A binder for this site on glutathione S-transferase, N-terminal domain-containing protein 1, from Pseudomonas, faces a mixed surface: it must cover exposed tryptophan and leucine side chains while accommodating the charged and polar groups around them. The structures and outcomes here all come from computation, and nothing has been measured.

The target sequence: MAHLIRISDVPRARWIALRDQLAADGWTLIRGGGLDHSWATLHRGEPVIEMQWDNWTEGEITYAQEQAGLIEAQLPEDIRALPKAP

The starting design, a 94-residue minibinder: SRIKRKAIALMRRYLSQVENATEEEKKRFDPEGAVKRFIKFLKSLGISPDSPAMINAKELLKAVKAIPNFTLEDFEKYKRAITVIINQAIKLLQ

In silico complex, binder last:
Amino acid sequence: MAHLIRISDVPRARWIALRDQLAADGWTLIRGGGLDHSWATLHRGEPVIEMQWDNWTEGEITYAQEQAGLIEAQLPEDIRALPKAP
Amino acid sequence: SRIKRKAIALMRRYLSQVENATEEEKKRFDPEGAVKRFIKFLKSLGISPDSPAMINAKELLKAVKAIPNFTLEDFEKYKRAITVIINQAIKLLQ
């Protein structure tokens, strides 16, 4: 059964910096959104990171628990250290 | 309070974004989603469902859902409506 790991309350500026850093590190970025929200999906082979924020809430990062080891090893230390929720 | 001041700042920033929206941003605009996310925000602030801001936000949601092909003219109407609603919400928080 697939479970998602969720990192919430990421400040918008840090969310944007993380998205861009992952893309620069070789993750394939697909992004979208509009005036009041933004999302990004980052692929590196099988691992997938989903990211979103909207104008009214802070940023969010989600990924599959099954891929958490691989994904977390590639996250910056400050992001890796943030609280995670099922 | 700090929570109210942040909420007011976010709402004022959104009004600026709407006022200065580029043609590309207007073309990609999702009015139904935007109003739903805004209503959720108002609820998170504890704004009463009977307040003018909440009533008018819910009416705006109905109005945008009824538009089959959202045009630039519709965006201008949305801009005027959301400006009124946000000013009502700010007044409640002050």

Each trial makes substitutions in the template, the best binder so far, and is compared with it.

## Trial 1: position 29

What does Phe29Tyr do to a loop residue resting on the target's Leu35? The design ranks worse. Tyrosine keeps that contact, so the cost may lie in accommodating a hydroxyl that finds no target partner.

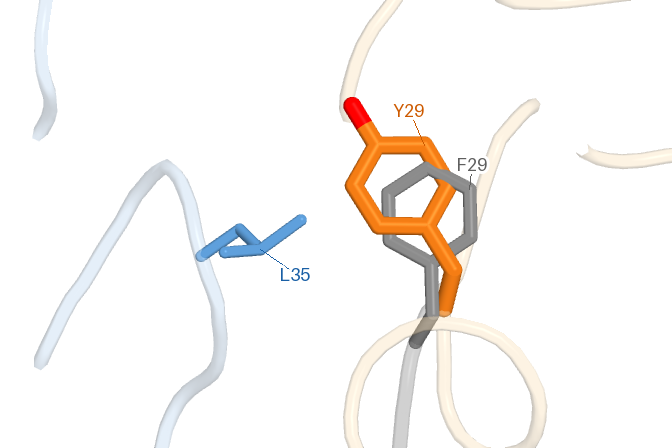
Phe29Tyr beside the target's Leu35, with the old side chain gray, the new one orange and target residues blue. Only one of the repeated predictions is pictured each time, with dashes for its possible hydrogen bonds; the text follows the consensus of the predictions, so the two can differ.

## Trial 2: position 13

In helix 1, the binder's Arg13 lies near a like charge, the target's Arg12. How does Arg13Phe fare? The ranking is essentially unchanged. The ring only grazes the target's Arg12 and Asn55, perhaps relieving repulsion while offering little else.

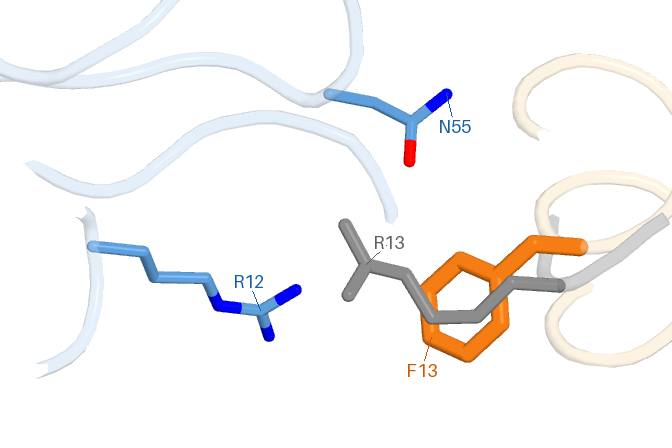
Arg13Phe with the target's Arg12 and Asn55.

## Trial 3: position 6

What follows from Lys6Arg, where the helix 1 lysine forms a salt bridge with the target's Glu58? It is predicted to stabilize the complex and enters the template. Arg6 keeps the bridge and the binder's Arg13 now joins it, although its Arg37 loses a hydrogen bond to the target's His37 and contact with Asp54. Better charge pairing around the carboxylate may explain the gain.

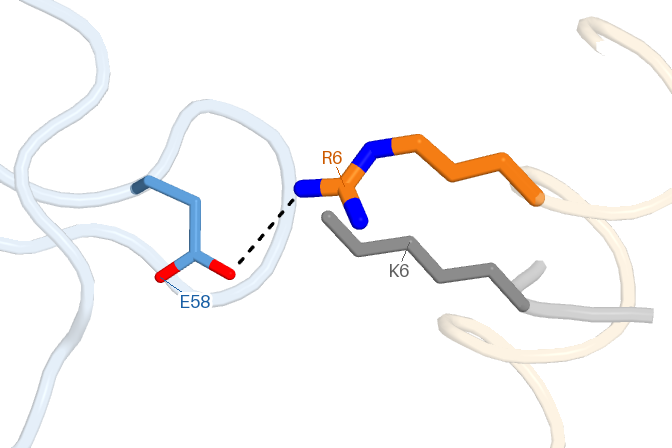
Lys6Arg with the target's Glu58.

## Trial 4: positions 11 and 34

Met11 lies against the target's Trp56, and Ala34, in helix 3, skims its Asp36. What comes of Met11Trp/Ala34Val? The pair is strongly disfavored by the calculation. No reliable binding arrangement emerges; crowding by either larger side chain is possible, but cannot be confirmed.

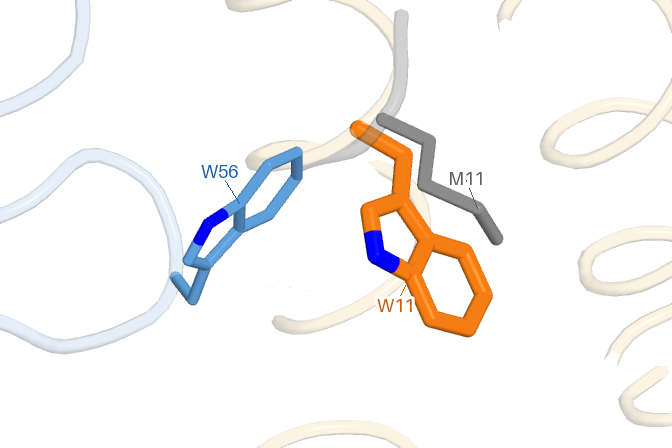
Met11Trp with the target's Trp56.

## Trial 5: position 34

How does Ala34Ser change that slight contact with the target's Asp36? It is expected to reduce affinity. Serine makes a hydrogen bond to the aspartate, but the binder's Arg13 loses one to the backbone of the target's Asn55, possibly outweighing the gain.

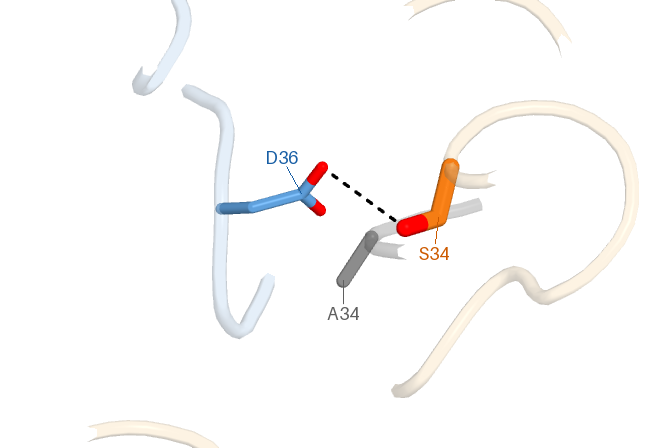
Ala34Ser with the target's Asp36.

## Trial 6: positions 17 and 27

Gln17, in helix 1, brushes the target's Leu35, Trp53 and Asn55, while Lys27, in helix 2, has no lasting partner. What does Gln17Leu/Lys27Arg bring? The design is expected to be a much stronger binder, and both substitutions are kept. Leu17 settles against the target's Leu35, while Arg27 stays out of the interface. The hydrophobic contact is the likelier cause, though neither change is tested alone.

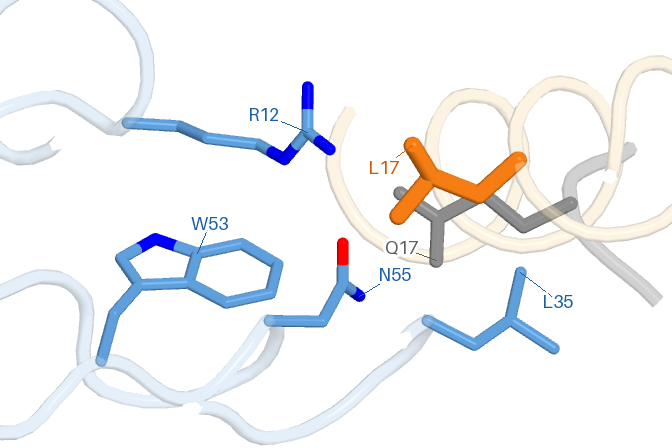
Gln17Leu with the target's Arg12, Leu35, Trp53 and Asn55.

## Trial 7: positions 10 and 34

Leu10, in helix 1, meets the target's Trp56 and makes a backbone hydrogen bond with its Asn55; Ala34 still skims its Asp36. What about Leu10Pro/Ala34Leu? This ranks far worse. Pro10 retains both contacts, and Leu34 reaches the target's Leu35 and Asp36, but the binder's Arg6 and Phe75 lose the target's Glu58 and Leu35, respectively. Proline may distort the helix, or Leu34 may crowd the aspartate.

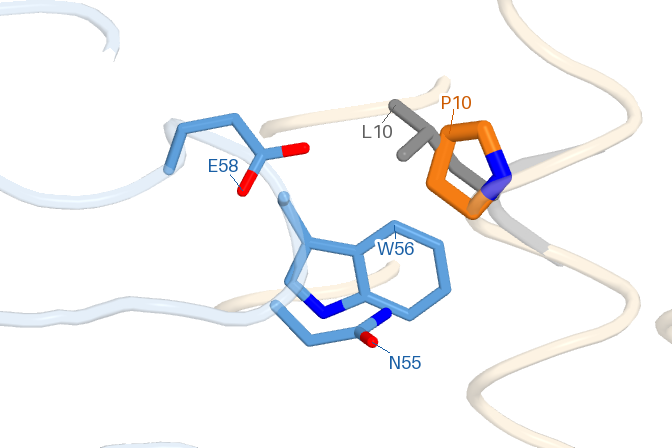
Leu10Pro with the target's Asn55, Trp56 and Glu58.

## Trial 8: positions 6 and 38

What happens with Arg6Met/Phe38Val, which replaces a salt bridge partner of the target's Glu58 and a helix 3 ring against its Trp56? The design ranks about the same, and the template stays. Met6 disengages, while Val38 still touches the tryptophan. New contacts from the binder's Leu17, Arg28 and Arg37 to the target's Asn55, Gly33 and Asp54, respectively, may compensate.

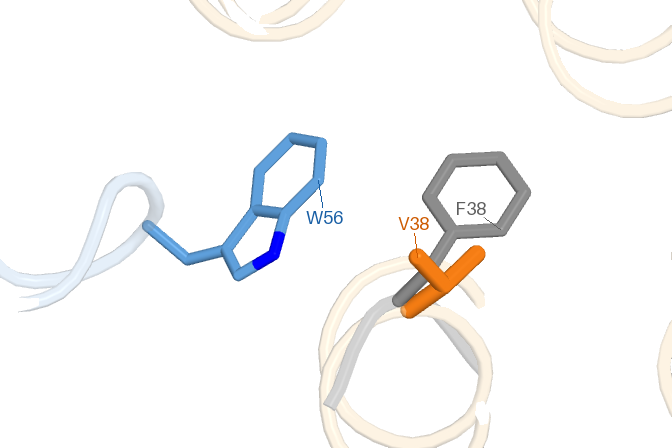
Phe38Val with the target's Trp56.

## Trial 9: positions 34 and 59

Ala34 grazes the target's Asp36, and Glu59, in helix 4, has no regular target contact. How does Ala34Ser/Glu59Arg do? The pair is expected to enhance affinity and becomes part of the template. Ser34 hydrogen-bonds to the aspartate, the binder's Arg37 regains the target's Asp54, and Arg59 finds no partner. Serine alone ranked worse on an earlier template, so the benefit may depend on the intervening changes, or on Arg59 making the binder more positive toward an acidic site.

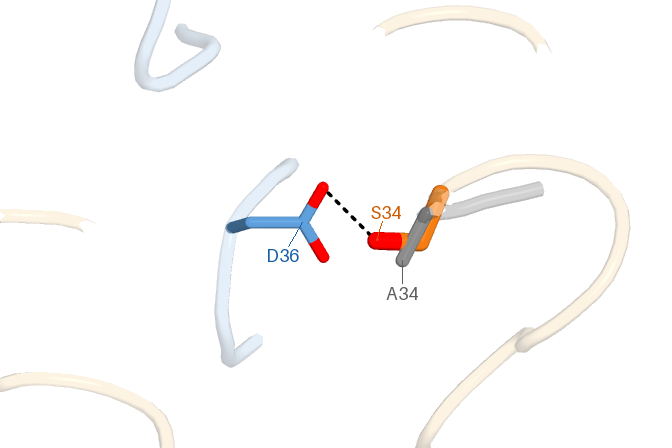
Ala34Ser with the target's Asp36.

## Trial 10: position 13

By now Arg13 hydrogen-bonds to the target's Asn55, including its backbone, and pairs with its Glu58. What is the effect of Arg13Tyr? It is predicted to destabilize the complex greatly. Tyrosine only brushes the asparagine, and the binder's Arg6 also loses its salt bridge. Arg13 apparently supports a polar network it had not yet formed when phenylalanine was tolerated here.

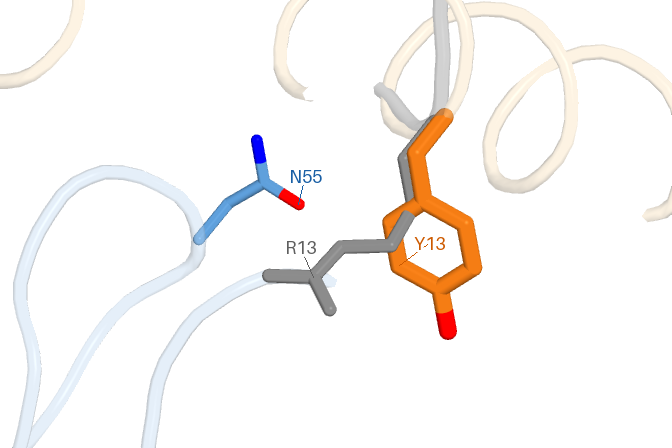
Arg13Tyr with the target's Asn55, the old binder laid onto the new pose.

## Trial 11: position 13

And Arg13Ile, which puts an aliphatic side chain in that same network? It is expected to give a weaker binder. Isoleucine makes only glancing contact with the target's Asn55 and cannot replace the polar bonds. The Arg6 bridge survives, which may be why the penalty is smaller than with tyrosine.

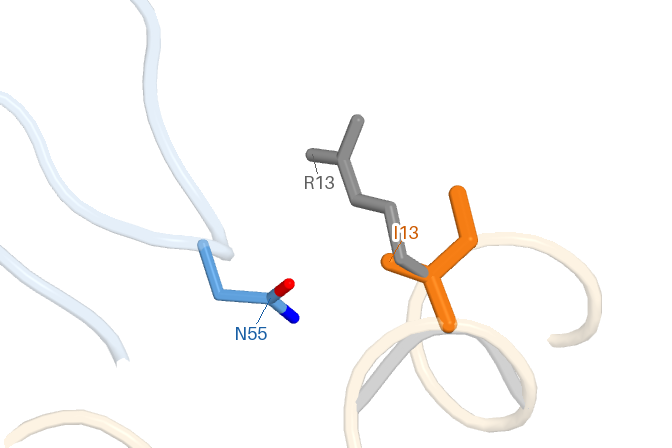
Arg13Ile with the target's Asn55, the old binder laid onto the new pose.

## Trial 12: positions 29 and 37

Phe29 rests on the target's Leu35, while Arg37, in helix 3, forms a salt bridge with its Asp36 and lies along its His37 and Asp54. Where does Phe29Tyr/Arg37Phe lead? Predicted affinity falls sharply. Tyr29 adds a hydrogen bond to Asp36, but Phe37 keeps only the histidine contact. Losing a positive charge between the aspartates is a plausible cause, although Tyr29 was also unfavorable alone.

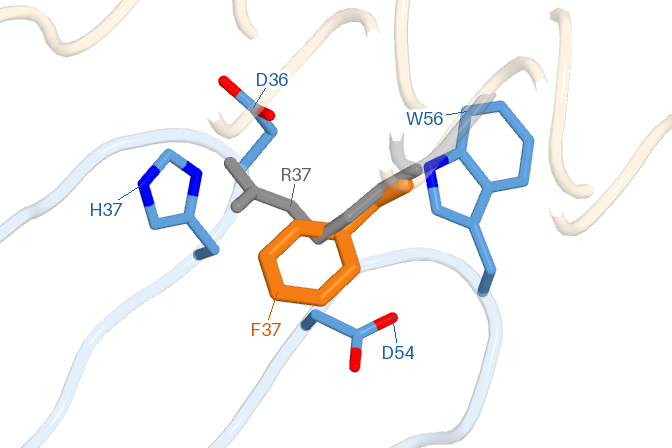
Arg37Phe with the target's Asp36, His37, Asp54 and Trp56.

## Trial 13: position 10

How does Leu10Ala play out next to the target's Trp56 and Asn55? The calculation strongly disfavors it. Alanine keeps the backbone hydrogen bond and still touches the tryptophan, but the binder's Arg6 loses the target's Glu58. A methyl group probably covers too little of the ring to seat the helix in the same way.

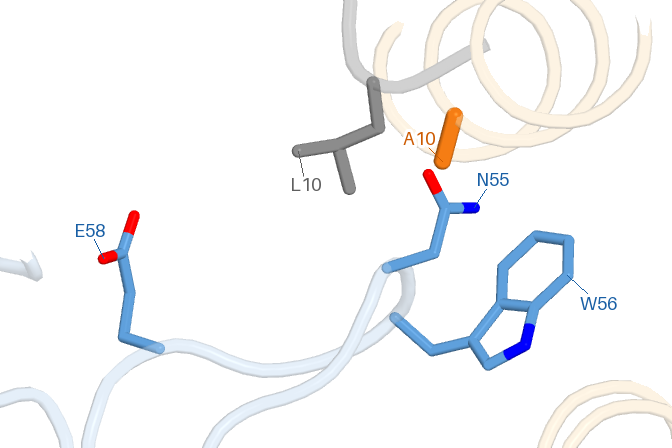
Leu10Ala with the target's Asn55, Trp56 and Glu58.

## Trial 14: positions 25 and 34

Glu25, in helix 2, leans on the target's Leu35, and Ser34 hydrogen-bonds to its Asp36. What results from Glu25Trp/Ser34Tyr? The design ranks far worse, and the binder adopts a different pose. Trp25 now meets the target's Ser8, Asp9 and Ala85, and Tyr34 its Asp9, Trp56 and Thr57. One or both rings may be too large for the original arrangement.

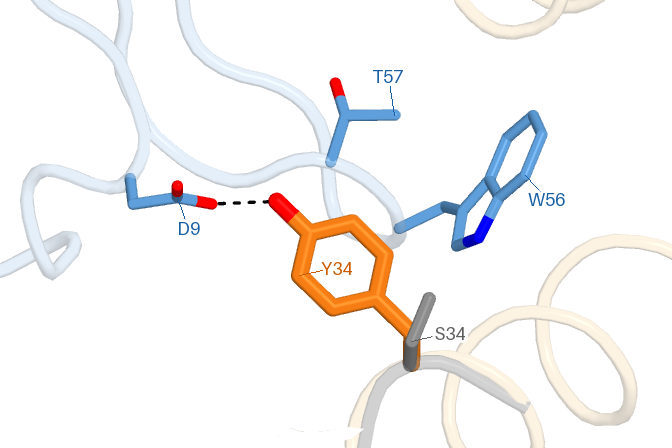
Ser34Tyr with the target's Asp9, Trp56 and Thr57, the old binder laid onto the new pose.

## Trial 15: positions 11 and 25

What of Met11Tyr/Glu25Ala, at residues touching the target's Trp56 and Leu35, respectively? The pair is predicted to destabilize the complex. Tyr11 stays against the tryptophan, while Ala25 hardly reaches the leucine. Lost coverage of the leucine, or a rigid ring fitting less well than flexible methionine, could be responsible.

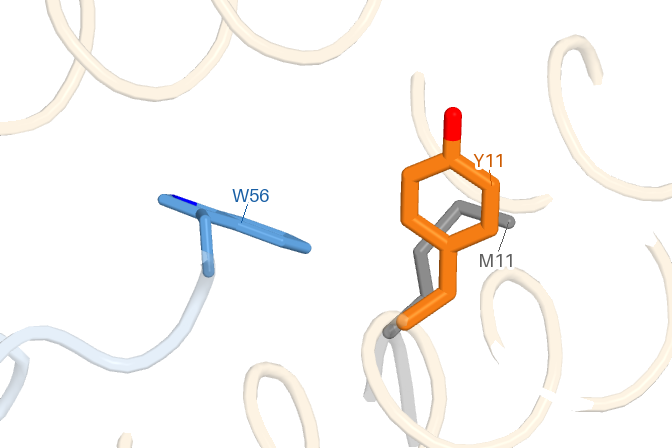
Met11Tyr with the target's Trp56.

## Trial 16: position 10

How does Leu10Ile, a swap of isomers beside the target's Trp56 and Asn55, compare? It is expected to be a much weaker binder. Isoleucine keeps both contacts, and the binder's Leu17 gains one with Asn55, so the contacts do not explain the drop. Together with alanine, it suggests that leucine's particular shape matters, perhaps because branching near the backbone fits poorly.

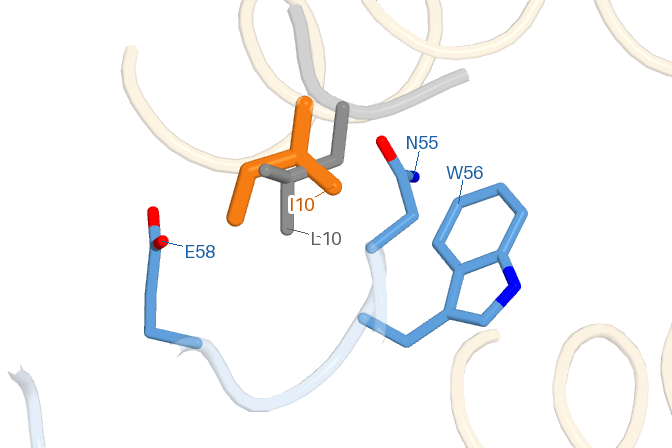
Leu10Ile with the target's Asn55, Trp56 and Glu58.

## What the target wants

The best design is the template from trial 9, carrying Lys6Arg/Gln17Leu/Lys27Arg/Ala34Ser/Glu59Arg. It ranks far better than the start, with a confidently predicted interface.

Its sequence: SRIKRRAIALMRRYLSLVENATEEEKRRFDPEGSVKRFIKFLKSLGISPDSPAMINAKRLLKAVKAIPNFTLEDFEKYKRAITVIINQAIKLLQ

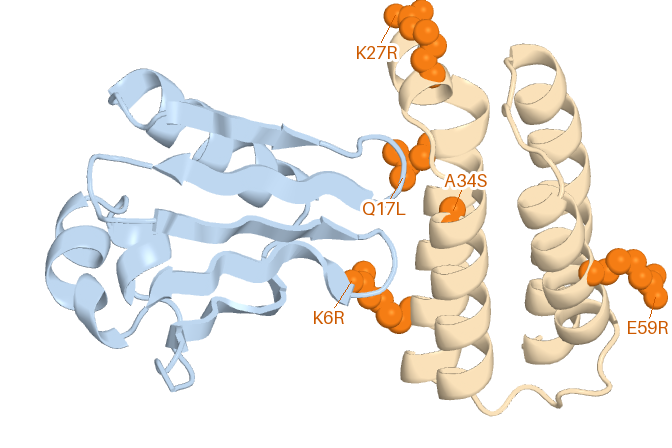
The final complex, with the target pale blue, the binder pale orange and side chains that differ from the start as orange spheres.

The predictions favor hydrophobic cover for the target's Trp56 and Leu35. The binder's Leu10, Met11, Tyr14, Phe38 and Phe41 surround the tryptophan; position 10 prefers leucine to every alternative tried, whereas valine at 38 is tolerated in one pairing. The target's Leu35 is met by the binder's Leu17, Glu25, Phe29 and Phe75, with leucine at 17 part of the largest gain and phenylalanine preferred to tyrosine at 29.

Around these patches, the calculation favors arginine: at binder position 13 for the target's Asn55 and Glu58, at 6 over lysine for Glu58, and probably at 37 for Asp36. Position 34 appears to need a small side chain, with serine's value depending on context. Predicted losses accompany removing Arg13 once its network has formed, and adding bulk at 11, 25 or 34, although those enlargements are only tried in pairs.